# Mutations in a minibinder against an archease domain-containing protein

A phenylalanine set among glutamates on a helix marks the binding site on this archease domain-containing protein from Methanocorpusculaceae. All structures and binding effects described here are predicted by computation, and none has been measured.

Target sequence: MVFEELEHTADIRMRISAPDLSSLFSESGFALAKILYGAYPLEPSTDSFPIHAEGKDREELIVNFLSELLFLTETEYLIPQKFTLSVGDSVSGTVEGVLFDREKHAGGTGVKGISYSGLSLTRTKTGYELIIIFDI

Starting binder, 85 residues: SRYERKVAYYLENPERFSSRQAEMFEHKKEKGPEAEREAQLEALQLLYYAAKLGVDAEVFLAAFEPEDGAFFRRAYDEFREELAQ

The binder's first helix lies against the target helix carrying Glu68, Phe71, Glu74, Thr75 and Glu76. Its second helix runs past target Tyr77 to the loop spanning Phe100 to Gly108. Every mutation is in the binder, and each mutant is built on the running best, initially the starting design.

(1) R5V is scored against the running best, and its predicted binding is far worse. Binder Arg5, in the first helix, forms a salt bridge with target Glu68 and rests against Phe71. Valine is short, uncharged and poorly suited to helices, so it probably fills neither role. The mutant has no reliably modelled pose.

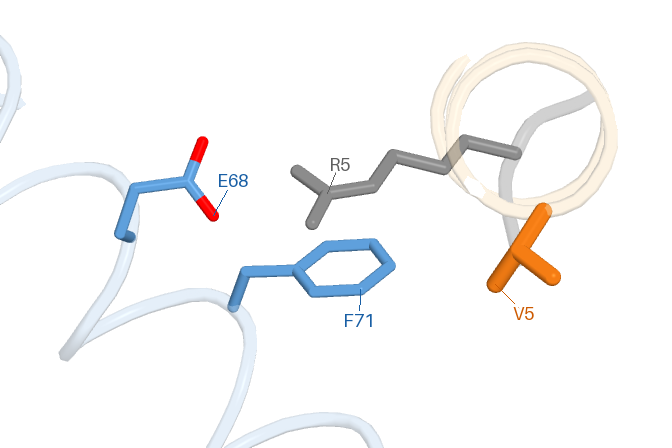
R5V beside target Glu68 and Phe71, with the old side chain in gray, the new one in orange and target residues in blue. In every panel, a dashed line is a polar contact in that particular model; the text counts only contacts that most of the models share.

(2) For Y10D, computed affinity is much lower than for the running best. Binder Tyr10, in the first helix, hydrogen bonds to the backbone of target Glu74 and lies against Thr75. The mutant cannot be placed with confidence, perhaps because aspartate brings a negative charge toward an already acidic surface.

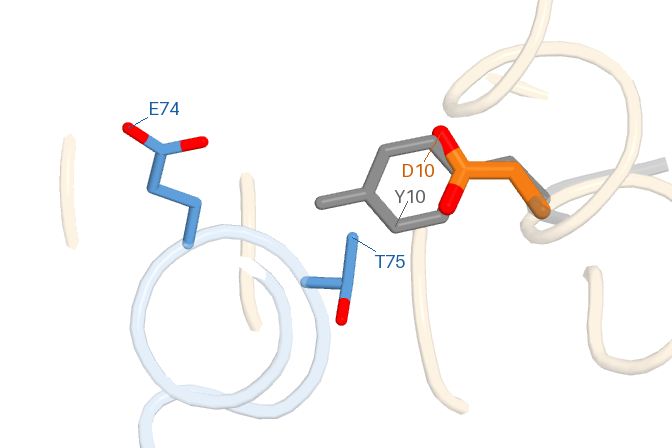
Y10D with target Glu74 and Thr75.

(3) R2N/Y9W is predicted to be unfavorable for binding. In the first helix, binder Arg2 pairs with target Glu74, whereas neutral Asn2 only grazes it and Phe71. Trp9 covers Phe71, Thr75 and Glu76 as Tyr9 does, but lacks the tyrosine's hydrogen bond to Glu76. Either loss could account for the result.

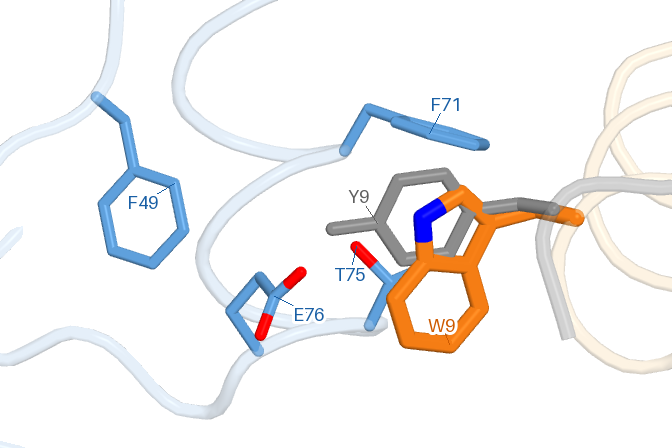
Y9W with target Phe49, Phe71, Thr75 and Glu76.

(4) R5Q is judged worse than the running best in modelled binding. Glutamine still leans on target Phe71 but cannot form the salt bridge to Glu68. Binder Arg20 gains a hydrogen bond to the backbone of target Glu76, which apparently does not compensate.

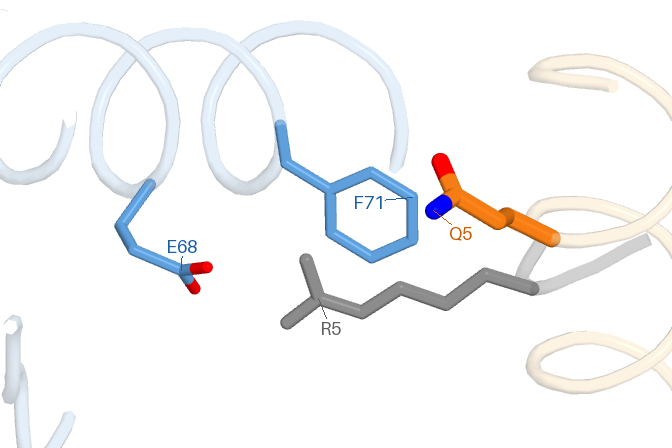
R5Q with target Glu68 and Phe71.

(5) With R5M, expected affinity falls far below that of the running best. Methionine is long and flexible like arginine, but offers no charge to target Glu68, and no dependable pose emerges. A greasy chain alone seems insufficient beside Phe71.

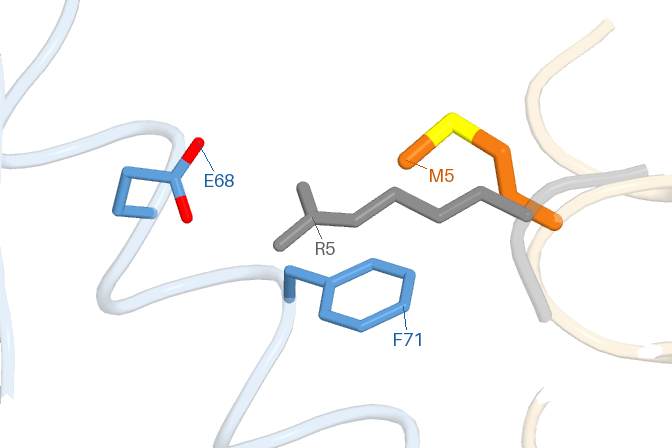
R5M with target Glu68 and Phe71.

(6) R20D/K31R is computed to be unfavorable for binding. In the second helix, binder Arg20 contacts target Tyr77 and Leu99, while the shorter Asp20 reaches only Tyr77. Lys31 hydrogen bonds to the backbone of target Gly108, which Arg31 merely brushes. Binder Tyr10 also loses its contacts, and Glu23 its bond to the backbone of target Arg102. The cost cannot be assigned to either mutation alone.

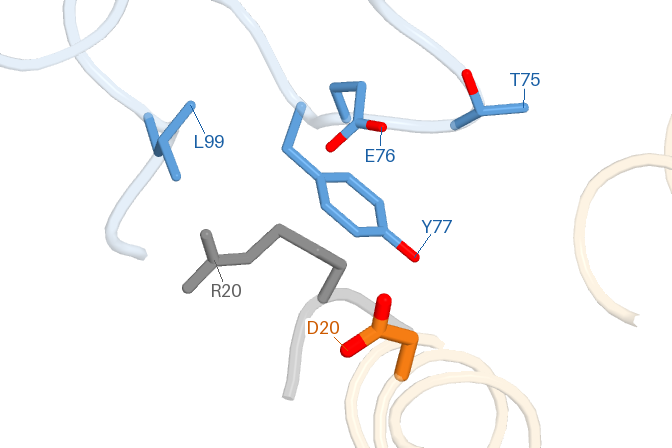
R20D with target Thr75, Glu76, Tyr77 and Leu99.

(7) K6N, set against the running best, has worse predicted binding. Binder Lys6, in the first helix, lies along target Phe71 and Glu74 and forms a salt bridge with the latter. Asparagine hydrogen bonds to Glu74 and touches Thr75, and binder Phe17 newly meets Glu76. These seem poor substitutes for the lysine's charge and its reach to Phe71.

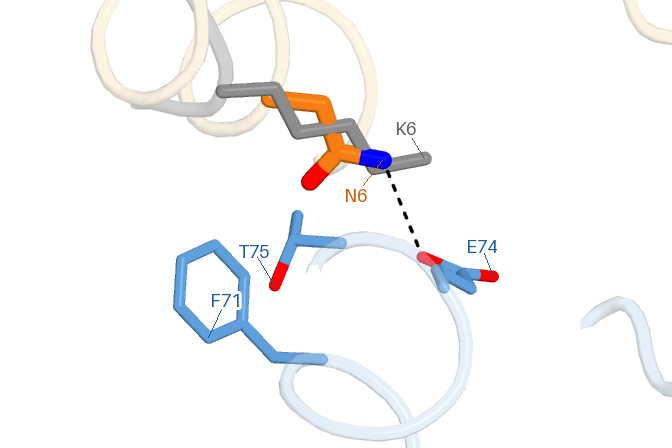
K6N with target Phe71, Glu74 and Thr75.

(8) For Y9R/E34Y, modelled affinity is lower than for the running best. Binder Arg9 forms a salt bridge with target Glu76 and hydrogen bonds to Thr75, but gives up the tyrosine's contact with Phe71. In the third helix, Glu34 has no stable partner, and Tyr34 only skims target Lys112. Binder Tyr10 disengages, Phe17 settles on target Thr75, and Arg20 and Gln21 bond to the backbones of Glu76 and Glu74, respectively. The new polar contacts bring no net predicted gain.

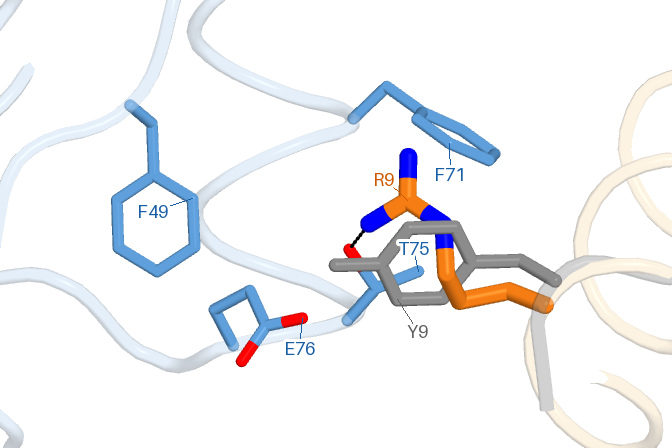
Y9R with target Phe49, Phe71, Thr75 and Glu76.

(9) Y9V/M24R is predicted to be favorable for binding and becomes the running best. Binder Val9 keeps hydrophobic contact with target Phe71 and Thr75 but leaves Glu76. In the second helix, Arg24 stays against target Tyr77 without the methionine's contact to Phe100. Binder Arg20 moves off Tyr77, and Tyr10, Phe17, Arg20 and Gln21 otherwise rearrange as in mutant 8, so that shared shift cannot by itself explain the gain. Retaining Phe71 contact may help, as may extra positive charge near an acidic site, but neither mutation is tested alone.

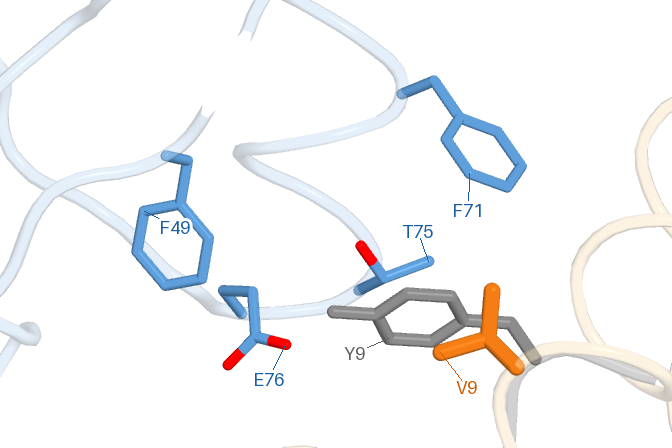
Y9V with target Phe49, Phe71, Thr75 and Glu76.

(10) R5K is scored against the new running best, and its computed binding is far worse. Lysine preserves the salt bridge to target Glu68 and the packing against Phe71, so the contacts do not explain the drop. The failure of every substitution tried here suggests a need for arginine's flat guanidinium group, which can both grip a carboxylate and stack on a ring.

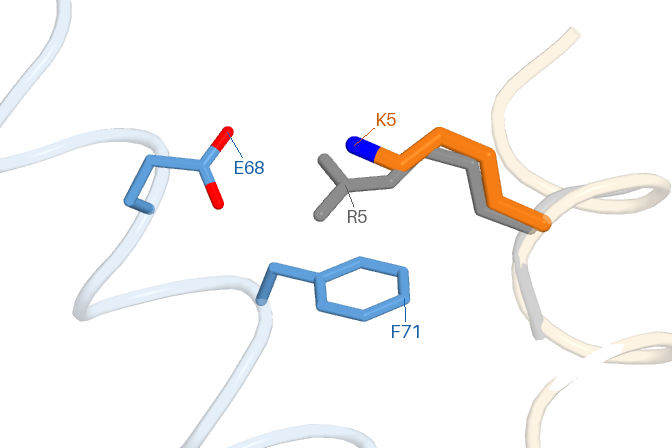
R5K with target Glu68 and Phe71.

(11) With R20Q, predicted affinity is much lower than for the running best. Binder Arg20 now hydrogen bonds to the backbones of target Glu76 and Phe100 while lying against Glu76 and Leu99. Glutamine, like the earlier aspartate, is shorter and probably cannot span these segments. The mutant's placement is uncertain.

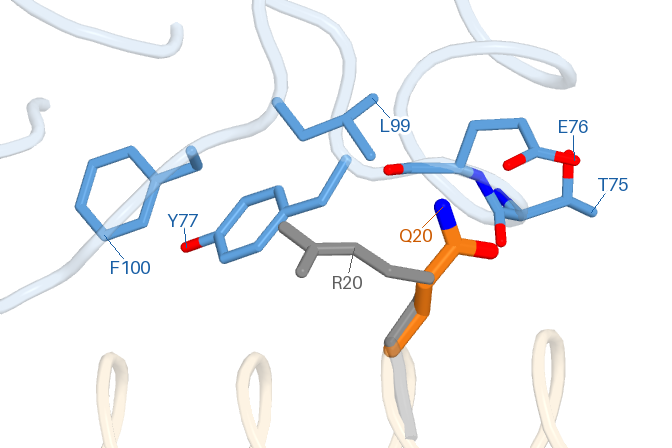
R20Q, overlaid on the earlier design's pose, with target Thr75, Glu76, Tyr77, Leu99 and Phe100.

(12) R2K is expected to be favorable for binding and is carried forward with Y9V/M24R as the running best. Lysine forms a salt bridge with target Glu74 just as arginine does, so the contacts leave the gain unexplained. The same exchange that is costly in the predictions at binder position 5 is beneficial here.

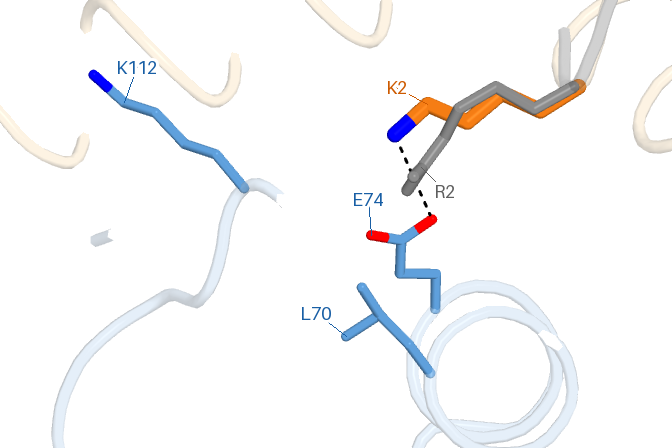
R2K with target Leu70, Glu74 and Lys112.

(13) H27I/E38Q is judged far worse than the running best in modelled binding. Binder His27, in the second helix, nestles among target Tyr77, Phe100 and Arg102, hydrogen bonding to Tyr77 and the Ala106 backbone. Isoleucine keeps the packing but cannot make these bonds. In the third helix, Gln38 rests on target Lys112, which Glu38 scarcely reaches, and binder Arg16 loses a salt bridge to target Asp47. Losing histidine's polar ring is a plausible cause, though it is not isolated.

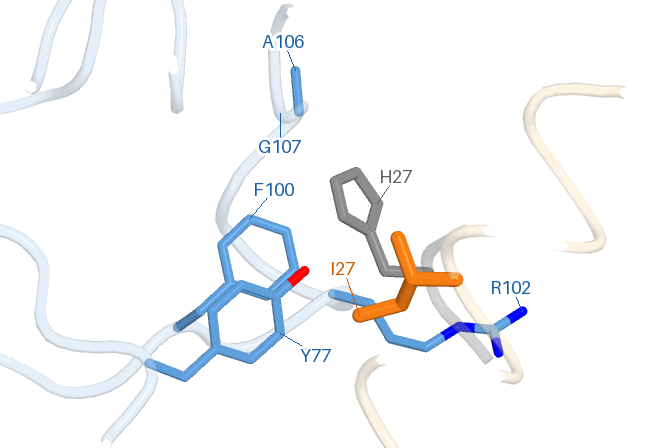
H27I with target Tyr77, Phe100, Arg102, Ala106 and Gly107.

(14) For E26H/H27R, computed affinity is far below that of the running best. Binder His26 keeps the glutamate's contact with target Arg102 and adds a hydrogen bond, but removes a negative charge beside it. Arg27 still bonds to target Tyr77 and touches Phe100, yet loses the Ala106 bond and the packing against Tyr77 and Arg102. A poorer fit and charge repulsion from Arg102 may both contribute.

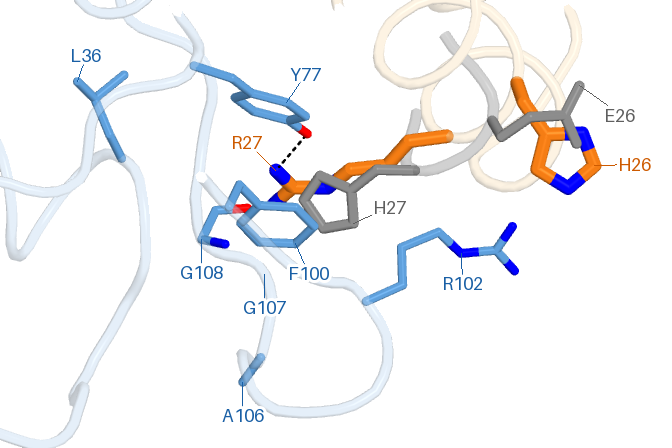
E26H/H27R with target Leu36, Tyr77, Phe100, Arg102, Ala106, Gly107 and Gly108.

(15) Q21S/E26W is predicted to be strongly unfavorable for binding. Binder Gln21, in the second helix, hydrogen bonds to the backbone of target Glu74, while the short serine makes no lasting contact. Trp26 lies against target Arg102 without the glutamate's complementary charge. Binder Arg20 and His27 also lose packing against target Glu76 and Tyr77, respectively. Either mutation may be responsible.

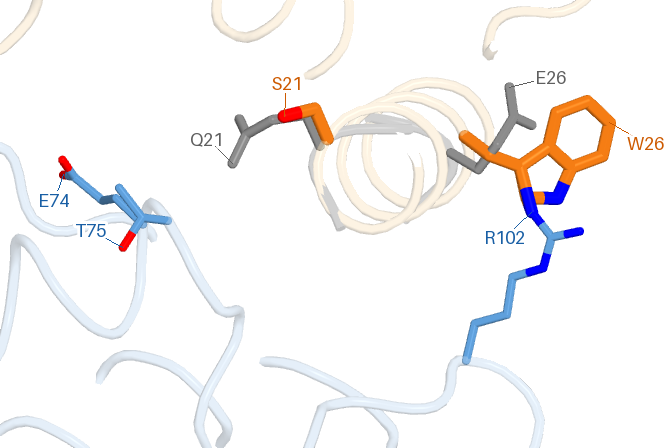
Q21S/E26W with target Glu74, Thr75 and Arg102.

(16) Q21N/E38F, scored against the running best, has far worse predicted binding. Asparagine may be too short to keep binder Gln21's bond to the target Glu74 backbone, and Phe38 replaces an acid near target Lys112 with a bulky nonpolar ring. No trustworthy pose is available to tell these effects apart.

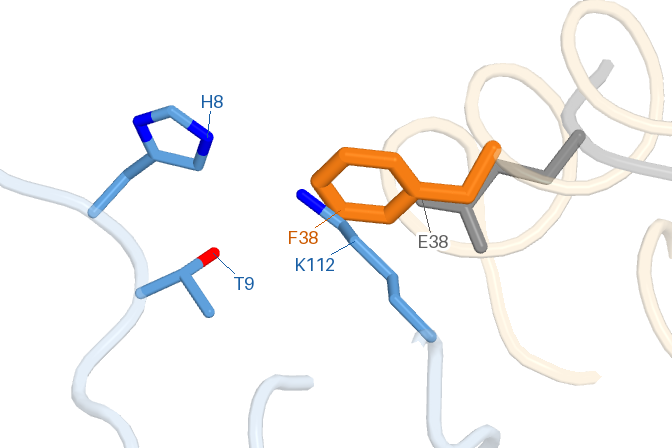
E38F with target His8, Thr9 and Lys112.

The best design overall is mutant 12, carrying R2K/Y9V/M24R. Its modelled interface is confident, and its predicted binding is far better than that of the starting design.

Final sequence: SKYERKVAVYLENPERFSSRQAERFEHKKEKGPEAEREAQLEALQLLYYAAKLGVDAEVFLAAFEPEDGAFFRRAYDEFREELAQ

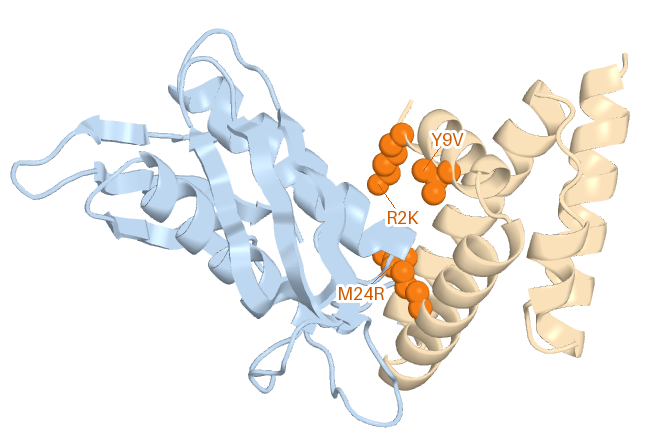
The final complex, with the target in pale blue, the binder in pale orange and side chains that differ from the start as orange spheres.

Against the target's acidic helix, the predictions favor long, positively charged binder side chains: arginine specifically at position 5 for Glu68 and Phe71, and lysines at 2 and 6 for Glu74. Valine at 9, touching Phe71, is favored in combination with arginine at 24, against Tyr77. In the second helix, they favor Arg20 for its reach to the Glu76 and Phe100 backbones. Paired mutations more tentatively support Gln21 for the Glu74 backbone, Glu26 beside Arg102, and His27 for Tyr77 and Ala106. The final model also uses binder Arg16 to pair with target Asp47 and Glu76, Glu23 and Glu30 to pair with Arg102, and Lys31 to bond to the Gly108 backbone.

The predictions disfavor replacing Arg5, even with lysine, shortening the polar side chains that reach the target backbone, and placing aspartate at binder position 10, beside the acidic helix. No mutant that alters the third helix near target Lys112 improves predicted binding, although each also carries another mutation.